Side-chain swaps in a nanobody designed against GrpB

The target is the glutamate-rich protein GrpB, modelled with this sequence: MKIQVVAYSNTWPAIYQNESEQISAILEDNLVAIHHIGSTSVPGLQAKPIIDIMPVVRNITAVDAHNNAFEKLGYECMGEFGMPGRRYFRKGSETRTHHIHIFEEANQVDITRHLAVRDYLRSHQDVADAYGELKAKLALEYPDDIDGYCDGKDAFVKEMEREAVRWRTNH

The starting binder is a 116-residue nanobody (VHH): QLQLVESGGGLVQAGGSLRLSCTASGSADSMGWFRQGPGKEREFVAVIRLSDGSTYYVDSVKGRFTISRDNAKNTLYLQMNSLKSEDTAVYYCAAIHYTVDYHIYWGKGTRVTVSS

A model of the two together, with the target as the first chain:
């Protein structure tokens, strides 16, 4: 599969909103909040066109009772998949379209990290532009090599994340 | 580029033991083992967080499998005891980056077959 980094699409917020409504209906009273996260949540940021969605729930193990409903919505239910306390879902077997990352509200470390990066990039266009240009360059350099692509941006992402978390705690 | 090399797979009788090894050429936030049985999707087995050494296991292997790391050799181990036929799978070493741009680096896998 070729890695494609595309220009920001003005359709992404509506795609998120439509999907988030269906996810909210599945999670019902367990849902505390639901967020658009990842690069598609940042206007103007070049990204792989995959909508990342972060529901926050009261009880993470209660999510497992809804796996059939997520499957009917087209999701593959991945459980924790290497991140303890998460429930991960992915949609689009040939071309990935959506990821769901569910965290329990008590897991503020993971929740804060995702929201801080999103909000930081939304308010720091110079950083968002630099990140988007790096991703576009890496996608051209490593079109068939996801490990090379991720490796090439790792240092930038780690520094950006550290700065975003620091920024959030000071504002 | 991060490289992962597994070894230690093989044929073993039910009730037996195997130790898998994985040598890594780089760093990660955590390292772990996943497996893919015949006709099944790849599933999580165990992970160790490199910052504090805490470990997590899928319920089906708790008490039988132990994940550990030798920092000097940058080597990850999976000690598999009391093996069952359902443990038959290709076992993949994984290096996991927990950044918001979440990624798992995979080894090529090592085959474990548990005979009855």
């Amino acid at each position: 599969m070729k890695i494609q980094v595309v220009a920001y699409s003005n359709t992404w917020p509506a795609i998120y909103q439509n999907e988030s409504e269906q996810i909210s209906a599945i999670l019902e009273d367990n849902l505390v909040a639901i967020h658009h996260i990842g690069s598609t949540s940042v206007p103007g940021l070049q990204a792989k066109p995959i909508i990342d969605i972060m529901p926050v729930v009261r009880n993470i193990t209660a999510v497992d009772a809804h796996n059939n409903a997520f499957e009917k919505l087209g999701y593959e239910c991945m459980g924790e998949f290497g991140m303890p306390g998460r429930r991960y879902f992915r949609k689009g077997s040939e071309t990935r379209t959506h990821h769901i990352h569910i965290f329990e509200e008590a897991n503020q470390v993971d929740i804060t990290r995702h929201l801080a990066v999103r909000d930081y990039l939304r308010s720091h266009q110079d950083v968002a532009d630099a990140y988007g240009e790096l991703k576009a360059k890496l996608a051209l350099e490593y079109p068939d090599d996801i490990d090379g692509y991720c490796d090439g941006k790792d240092a930038f992402v780690k520094e950006m994340e550290r700065e975003a978390v620091r920024w959030r705690t000071n504002h | 580029q991060l490289q992962l090399v597994e070894s230690g797979g093989g044929l073993v009788q039910a009730g037996g033991s195997l130790r898998l090894s994985c040598t890594a050429s780089g760093s990660a936030d955590s390292m772990g083992w996943f497996r893919q049985g015949p006709g099944k999707e790849r599933e999580f087995v165990a992970v160790i967080r490199l910052s504090d050494g805490s470990t997590y296991y899928v319920d089906s292997v708790k008490g039988r499998f132990t994940i550990s790391r030798d920092n000097a050799k940058n080597t990850l181990y999976l000690q598999m005891n009391s093996l069952k036929s359902e443990d038959t799978a290709v076992y993949y070493c994984a290096a996991i980056h927990y950044t918001v741009d979440y990624h798992i680096y995979w080894g090529k896998g090592t085959r474990v077959t548990v005979s009855s």

The site on GrpB includes a largely nonpolar loop, Phe81 to Pro84, and a region formed by His101 on a strand with Arg113 and His114 on a helix. A helical stretch from Ile146 to Glu161 adds several acidic side chains. Residues are numbered sequentially along each chain, not by an antibody scheme. Every statement about binding is inferred from predicted structures, and nothing was measured. Each step modifies the best design so far, called the parent.

Step 1 swaps binder Ile96, which rests on target Gly82, to Leu. Computed binding goes up, and the variant becomes the parent. Leu96 still meets Gly82, while binder Tyr102 gains contact with target His101 and a hydrogen bond to target His114. Although some other contacts are lost, moving the side-chain branch away from the backbone may help the binder loop settle.

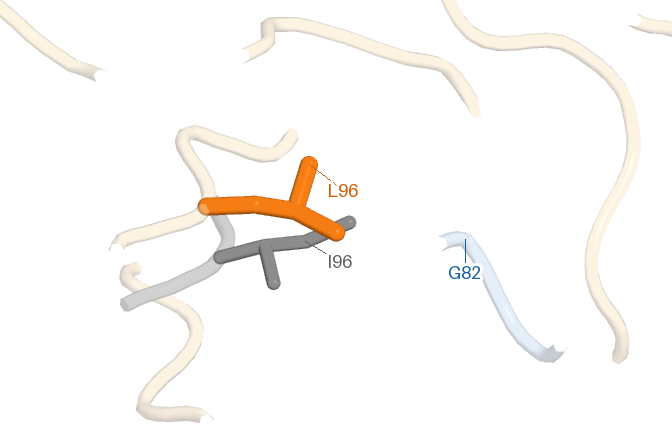
Ile96 to Leu beside target Gly82, with the old side chain gray, the new one orange and the target blue. Here and below, any dashes link polar atoms that lie close in one sampled model; some don't hold up in repeat predictions, and the text doesn't count them.

Step 2 changes binder Tyr56, which lies against target Pro84, to Trp. The swap is predicted to be neutral and is not kept. Trp56 covers the same proline, suggesting that either aromatic ring serves.

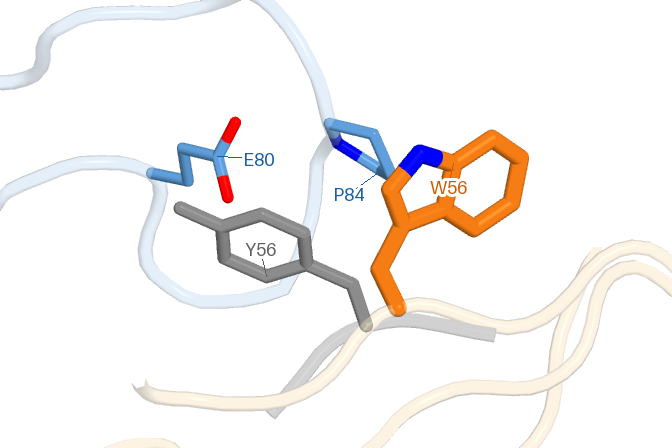
Tyr56 to Trp, with target Glu80 and Pro84.

Step 3 swaps binder His97 to Asn. The histidine hydrogen-bonds to target Asp154 and Lys158. Computed binding is essentially unchanged, and the parent stays. The shorter Asn97 only grazes both residues, so these bonds may add little net stability.

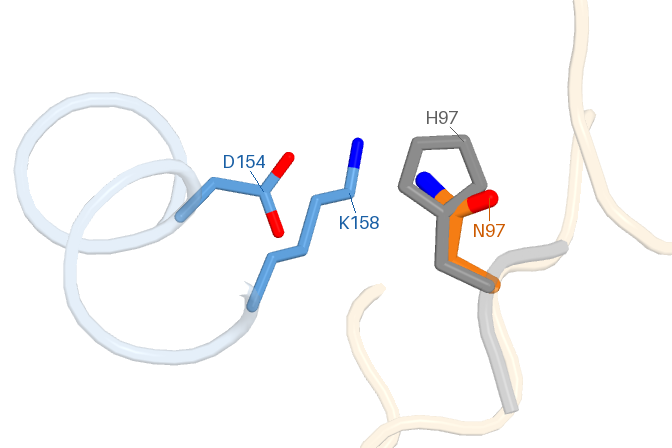
His97 to Asn, with target Asp154 and Lys158.

Step 4 combines binder Ser54 to Arg and Val100 to Ile. Ser54 has no stable target contact, whereas Val100 touches target His114 and Val117 and bonds through its backbone to target Glu161. The variant is a poorer predicted binder and is dropped. Arg54 finds no partner, and Ile100 keeps the packing but loses the backbone bond. That loss may matter, but the two swaps are not separated.

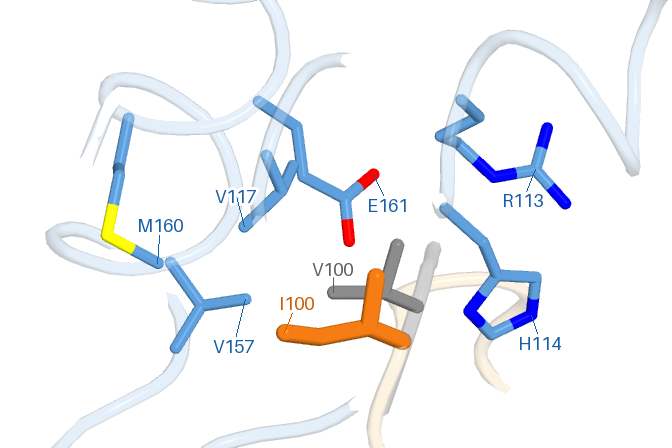
Val100 to Ile, with target residues including His114, Val117 and Glu161.

Step 5 pairs binder Tyr56 to Trp, at target Pro84, with His97 to Asn, at target Asp154 and Lys158. Together they are predicted to be neutral, leaving the parent in place. As in the single swaps, Trp56 holds the proline and Asn97 scarcely reaches its neighbours.

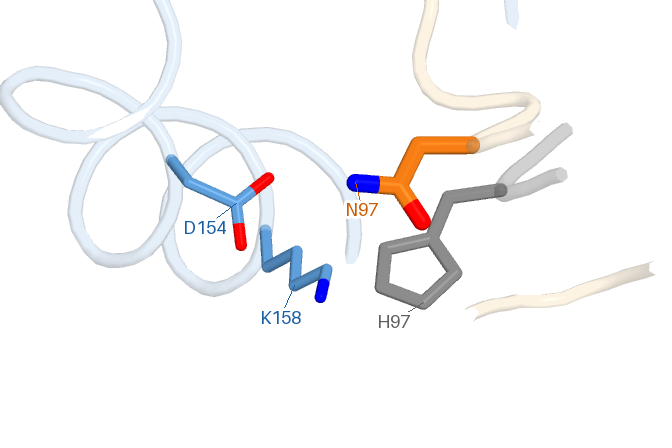
His97 to Asn, near target Asp154 and Lys158.

Step 6 joins binder His97 to Asn with Val100 to Ile. The histidine contacts target Asp154 and Lys158, and the valine target His114, Val117 and Glu161. Computed binding holds level, so the parent is retained. Asn97 bonds to Asp154, and Ile100 lies against Glu161 with the backbone bond intact, so the pair seems to replace roughly what it removes.

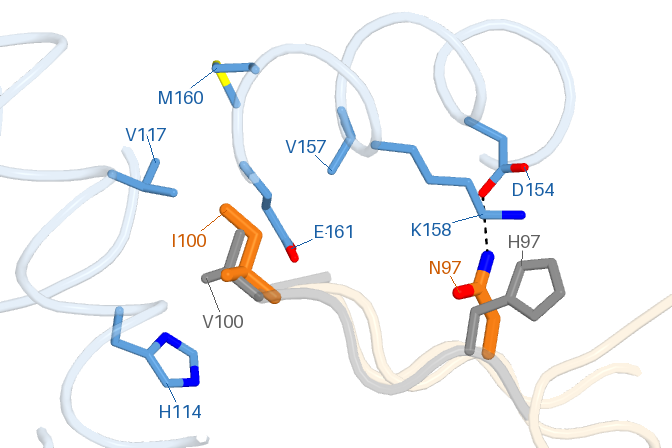
Val100 to Ile and His97 to Asn, with target His114, Asp154 and Glu161 among those shown.

Step 7 swaps binder Ala28, which has no lasting target contact, to Gly, and Tyr56, on target Pro84, to Trp. The result is a better predicted binder, and both swaps carry forward. Trp56 stays on the proline, Gly28 gains no partner, and binder Tyr102 adds a hydrogen bond to target Arg113. Since Trp56 alone was neutral, Gly28 appears to contribute, perhaps through backbone flexibility or only in combination.

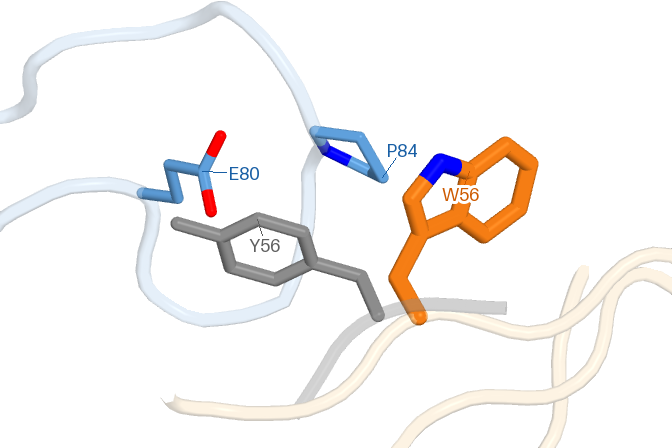
Tyr56 to Trp, beside target Glu80 and Pro84.

Step 8 makes three binder swaps: Trp56 to Leu, Val100 to Met and Tyr102 to Pro. On the target, Trp56 touches Pro84, Val100 touches His114 and Glu161, and Tyr102 engages Met83, His101, Arg113 and His114. Computed binding goes down sharply, and the variant is discarded. Leu56 keeps its contact, Met100 reaches target Gly38, Ser39, Val117 and Leu121 instead, and Pro102 merely brushes His101. Losing the tyrosine's ring and hydroxyl is a plausible cause, though it is not isolated.

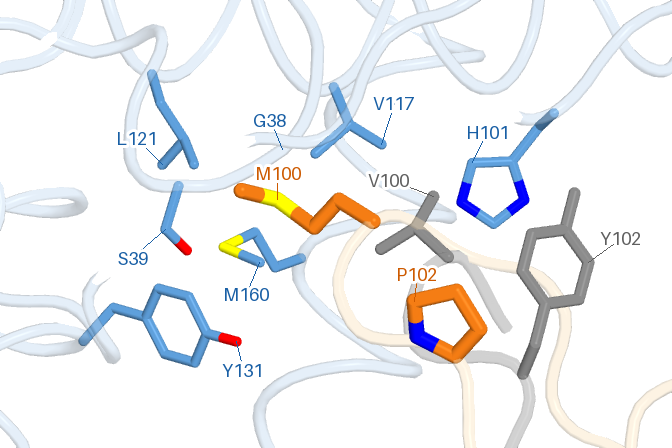
Val100 to Met and Tyr102 to Pro, with target residues including Gly38, His101 and Leu121.

Step 9 swaps binder Asp101, which forms a salt bridge with target Lys153, to Gly. This is predicted to be deleterious, and the parent stands. Gly101 makes no stable contact, and binder Tyr102 loses its bond to target Arg113. In this background, apparently nothing offsets those losses.

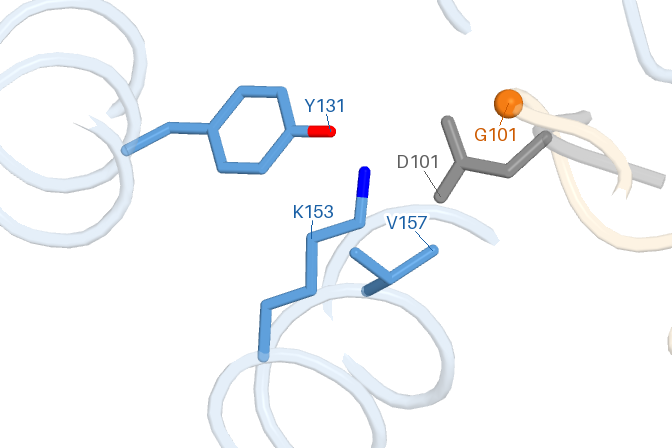
Asp101 to Gly, with target Tyr131, Lys153 and Val157.

Step 10 changes binder Tyr98 to Phe, Val100 to Leu and Tyr102 to Arg. Tyr98 lies on target Met83 and bonds to the target's Gly82 backbone and Arg113, while the other two both touch target His114. The variant is a much poorer predicted binder and is rejected. Phe98 keeps only Met83, Leu100 keeps only His114, and Arg102 has no steady partner. The combined loss of hydrogen bonds probably contributes.

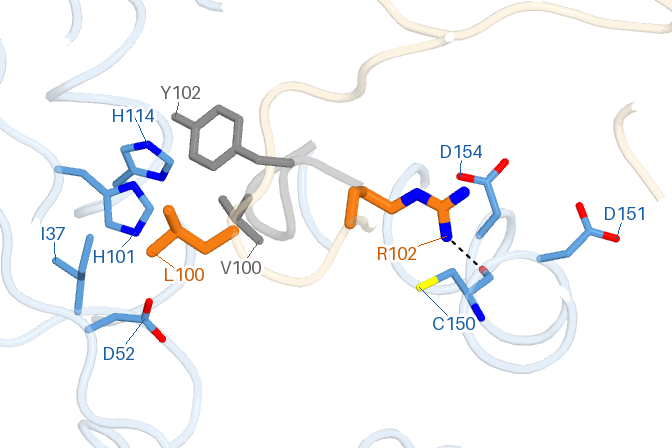
Tyr102 to Arg and Val100 to Leu, with target residues including His101 and His114.

Step 11 swaps binder Tyr102 to Asn and Tyr105 to Arg. The first sits against target Met83, His101 and His114, and the second against target Asp147 and Asp151, bonding to the latter. Computed binding goes down, and neither swap is kept. Arg105 forms salt bridges with both aspartates, but Asn102 hardly reaches its surroundings. The new charge pairs seem unable to replace the lost ring contacts.

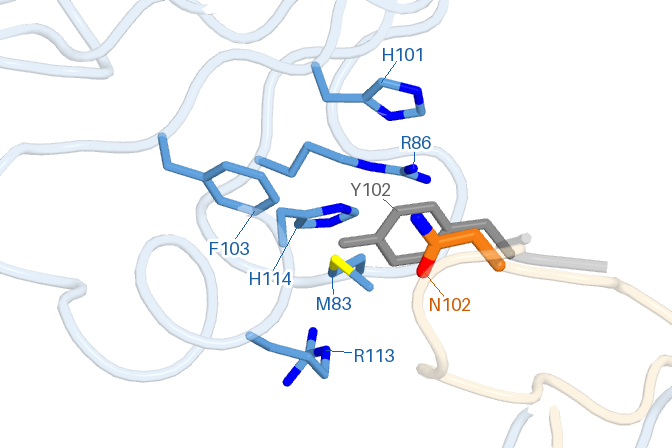
Tyr102 to Asn, with target residues including Met83, His101 and His114.

Step 12 changes binder Leu96 to Asn, Tyr102 to Val and Tyr105 to Lys. The old residues contact the target's Gly82, its two histidines, and Asp147 and Asp151, respectively. The set is predicted to be strongly deleterious and is dropped. No reliable binding pose emerges, so contacts cannot explain the result.

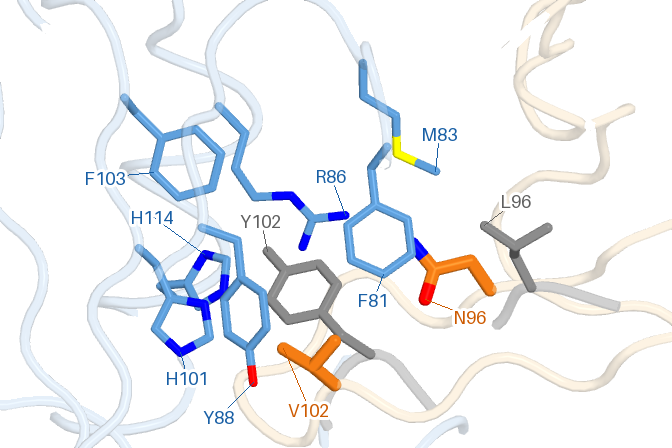
Tyr102 to Val and Leu96 to Asn, with target residues including Phe81, Met83 and His101.

Step 13 swaps binder Val47 to Asn and Tyr102 to Asn. Val47 only skims target Gly82 and Pro84, while Tyr102 bonds to target Arg113 and His114. Computed binding goes down steeply, and the parent remains. Asn47 bonds to the Gly82 backbone, and Asn102 turns to bond with target Arg86 and Tyr88. These new hydrogen bonds appear to be no substitute for the tyrosine's fit, although Asn47 may carry its own cost.

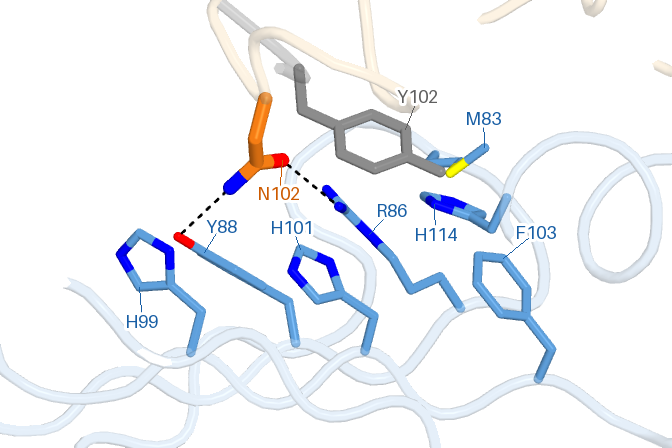
Tyr102 to Asn, with target residues including Arg86, Tyr88 and His101.

Step 14 combines binder Tyr98 to Phe with Tyr102 to Arg. Both tyrosines touch target Met83 and bond to target Arg113. The pair gives a much poorer predicted binder and is set aside. Lacking a hydroxyl, Phe98 loses the bond to the target's Gly82 backbone. Arg102 bonds to target His114 but lies near target Arg86, where repulsion is likely. A large drop thus occurs even without the Leu100 of step 10.

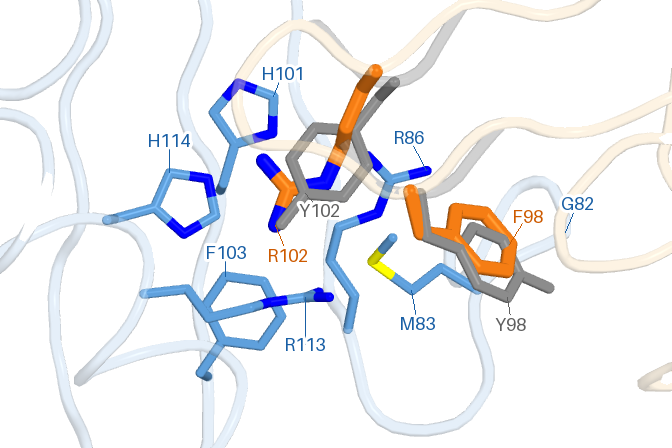
Tyr102 to Arg and Tyr98 to Phe, with target residues including Gly82, Arg86 and His114.

Step 15 swaps binder His97 to Asn, Val100 to Ile and Asp101 to Gly. Their target partners are Asp154 for the histidine, His114 and Glu161 for the valine, and Lys153 for the aspartate. The combination is predicted to be beneficial and becomes the parent. The Lys153 salt bridge disappears, but Asn97 holds Asp154, binder Ile100 and Tyr102 both gain packing against target Arg113, and binder Thr99 bonds to target Lys158. Binder Glu41 also pairs with target Arg90. Gly101 alone was deleterious and the other two swaps were neutral in an earlier parent, so they seem to cooperate, perhaps because glycine lets the loop accommodate isoleucine.

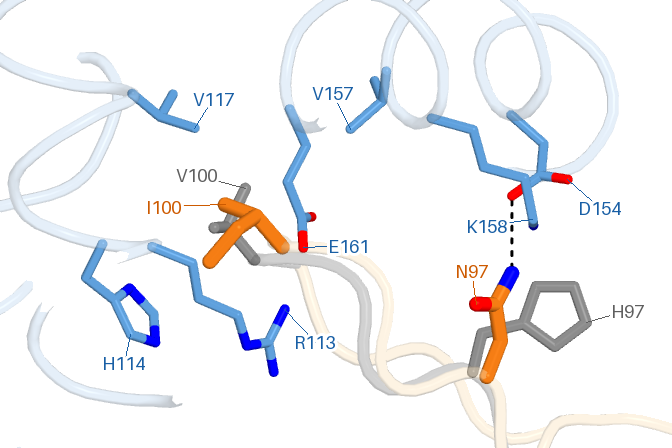
Val100 to Ile and His97 to Asn, with target residues including Arg113, Asp154 and Glu161.

Step 16 changes binder Asn97 to Met, Thr99 to Ile and Ile100 to Thr. On the target, Asn97 bonds to Asp154, Thr99 meets Val157 and Lys158, and Ile100 meets Arg113, His114 and Glu161. Computed binding goes down substantially, and the swaps are discarded. The pose shifts, with Ile99 taking over the former partners of Ile100 and Thr100 moving to target Tyr131, Val157 and Met160. Binder Tyr98 loses its bond to target Gly82. Relocating the nonpolar side chain may pull the loop out of register.

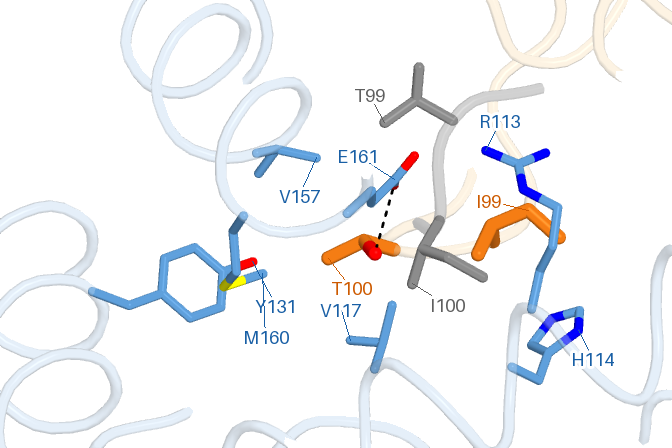
Ile100 to Thr and Thr99 to Ile, with target residues including Arg113, Tyr131 and Val157.

Step 17 swaps binder Trp56, on target Pro84, to Val, and Tyr105, on target Asp147 and Asp151, to His. The variant is a far poorer predicted binder and is not kept. Val56 still touches the proline, but His105 retains only Asp147, and binder Thr99 loses its bond to target Lys158. Both smaller side chains probably cover less of the target, and either could be responsible.

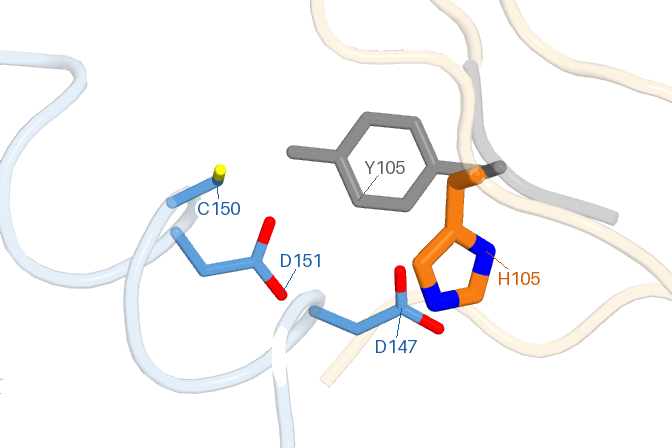
Tyr105 to His, with target Asp147, Cys150 and Asp151.

The best design is the parent from step 15, a far better predicted binder than the start, with a confidently modelled interface. It carries Ala28 to Gly, Tyr56 to Trp, Ile96 to Leu, His97 to Asn, Val100 to Ile and Asp101 to Gly.

Its sequence is: QLQLVESGGGLVQAGGSLRLSCTASGSGDSMGWFRQGPGKEREFVAVIRLSDGSTWYVDSVKGRFTISRDNAKNTLYLQMNSLKSEDTAVYYCAALNYTIGYHIYWGKGTRVTVSS

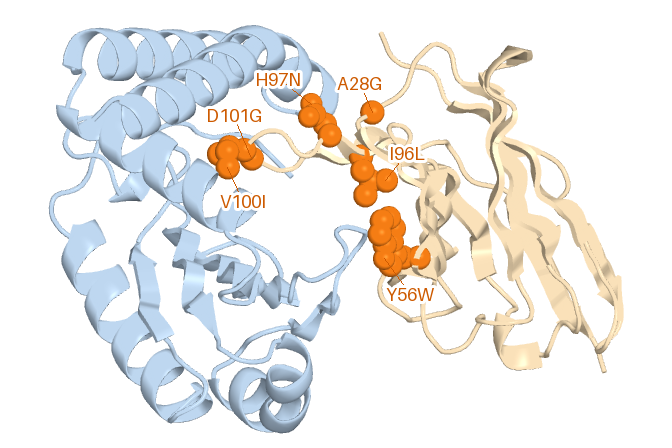
The final complex, with GrpB pale blue, the nanobody pale orange and the changed side chains as orange spheres.

Against GrpB, the predictions favor an interface carried by binder residues 96 to 106. Tyr102 supplies a ring and hydrogen bonds around target His101, Arg113 and His114. Tyr98 bonds to the target's Gly82 backbone, and Tyr105 lies over target Asp147 and Asp151. Every variant lacking one of these tyrosines has lower computed binding, although none was replaced alone. On the target's nonpolar loop, the models favor binder Leu96 at Gly82 and an aromatic residue 56 at Pro84, while binder Phe34, Phe44, Ile104 and Trp106, all untested, surround Phe81.

Along the target's helices, the favored binder has small hydrogen-bonding side chains at 97 and 99 and Val or Ile at 100, with its backbone bonded to target Glu161. Binder Gly101 is favored only alongside Asn97 and Ile100, and Gly28 was tested only with Trp56. The predictions argue against small or positively charged residues at binder position 102, shrinking 56 and 105 together, and moving the nonpolar side chain from 100 to 99.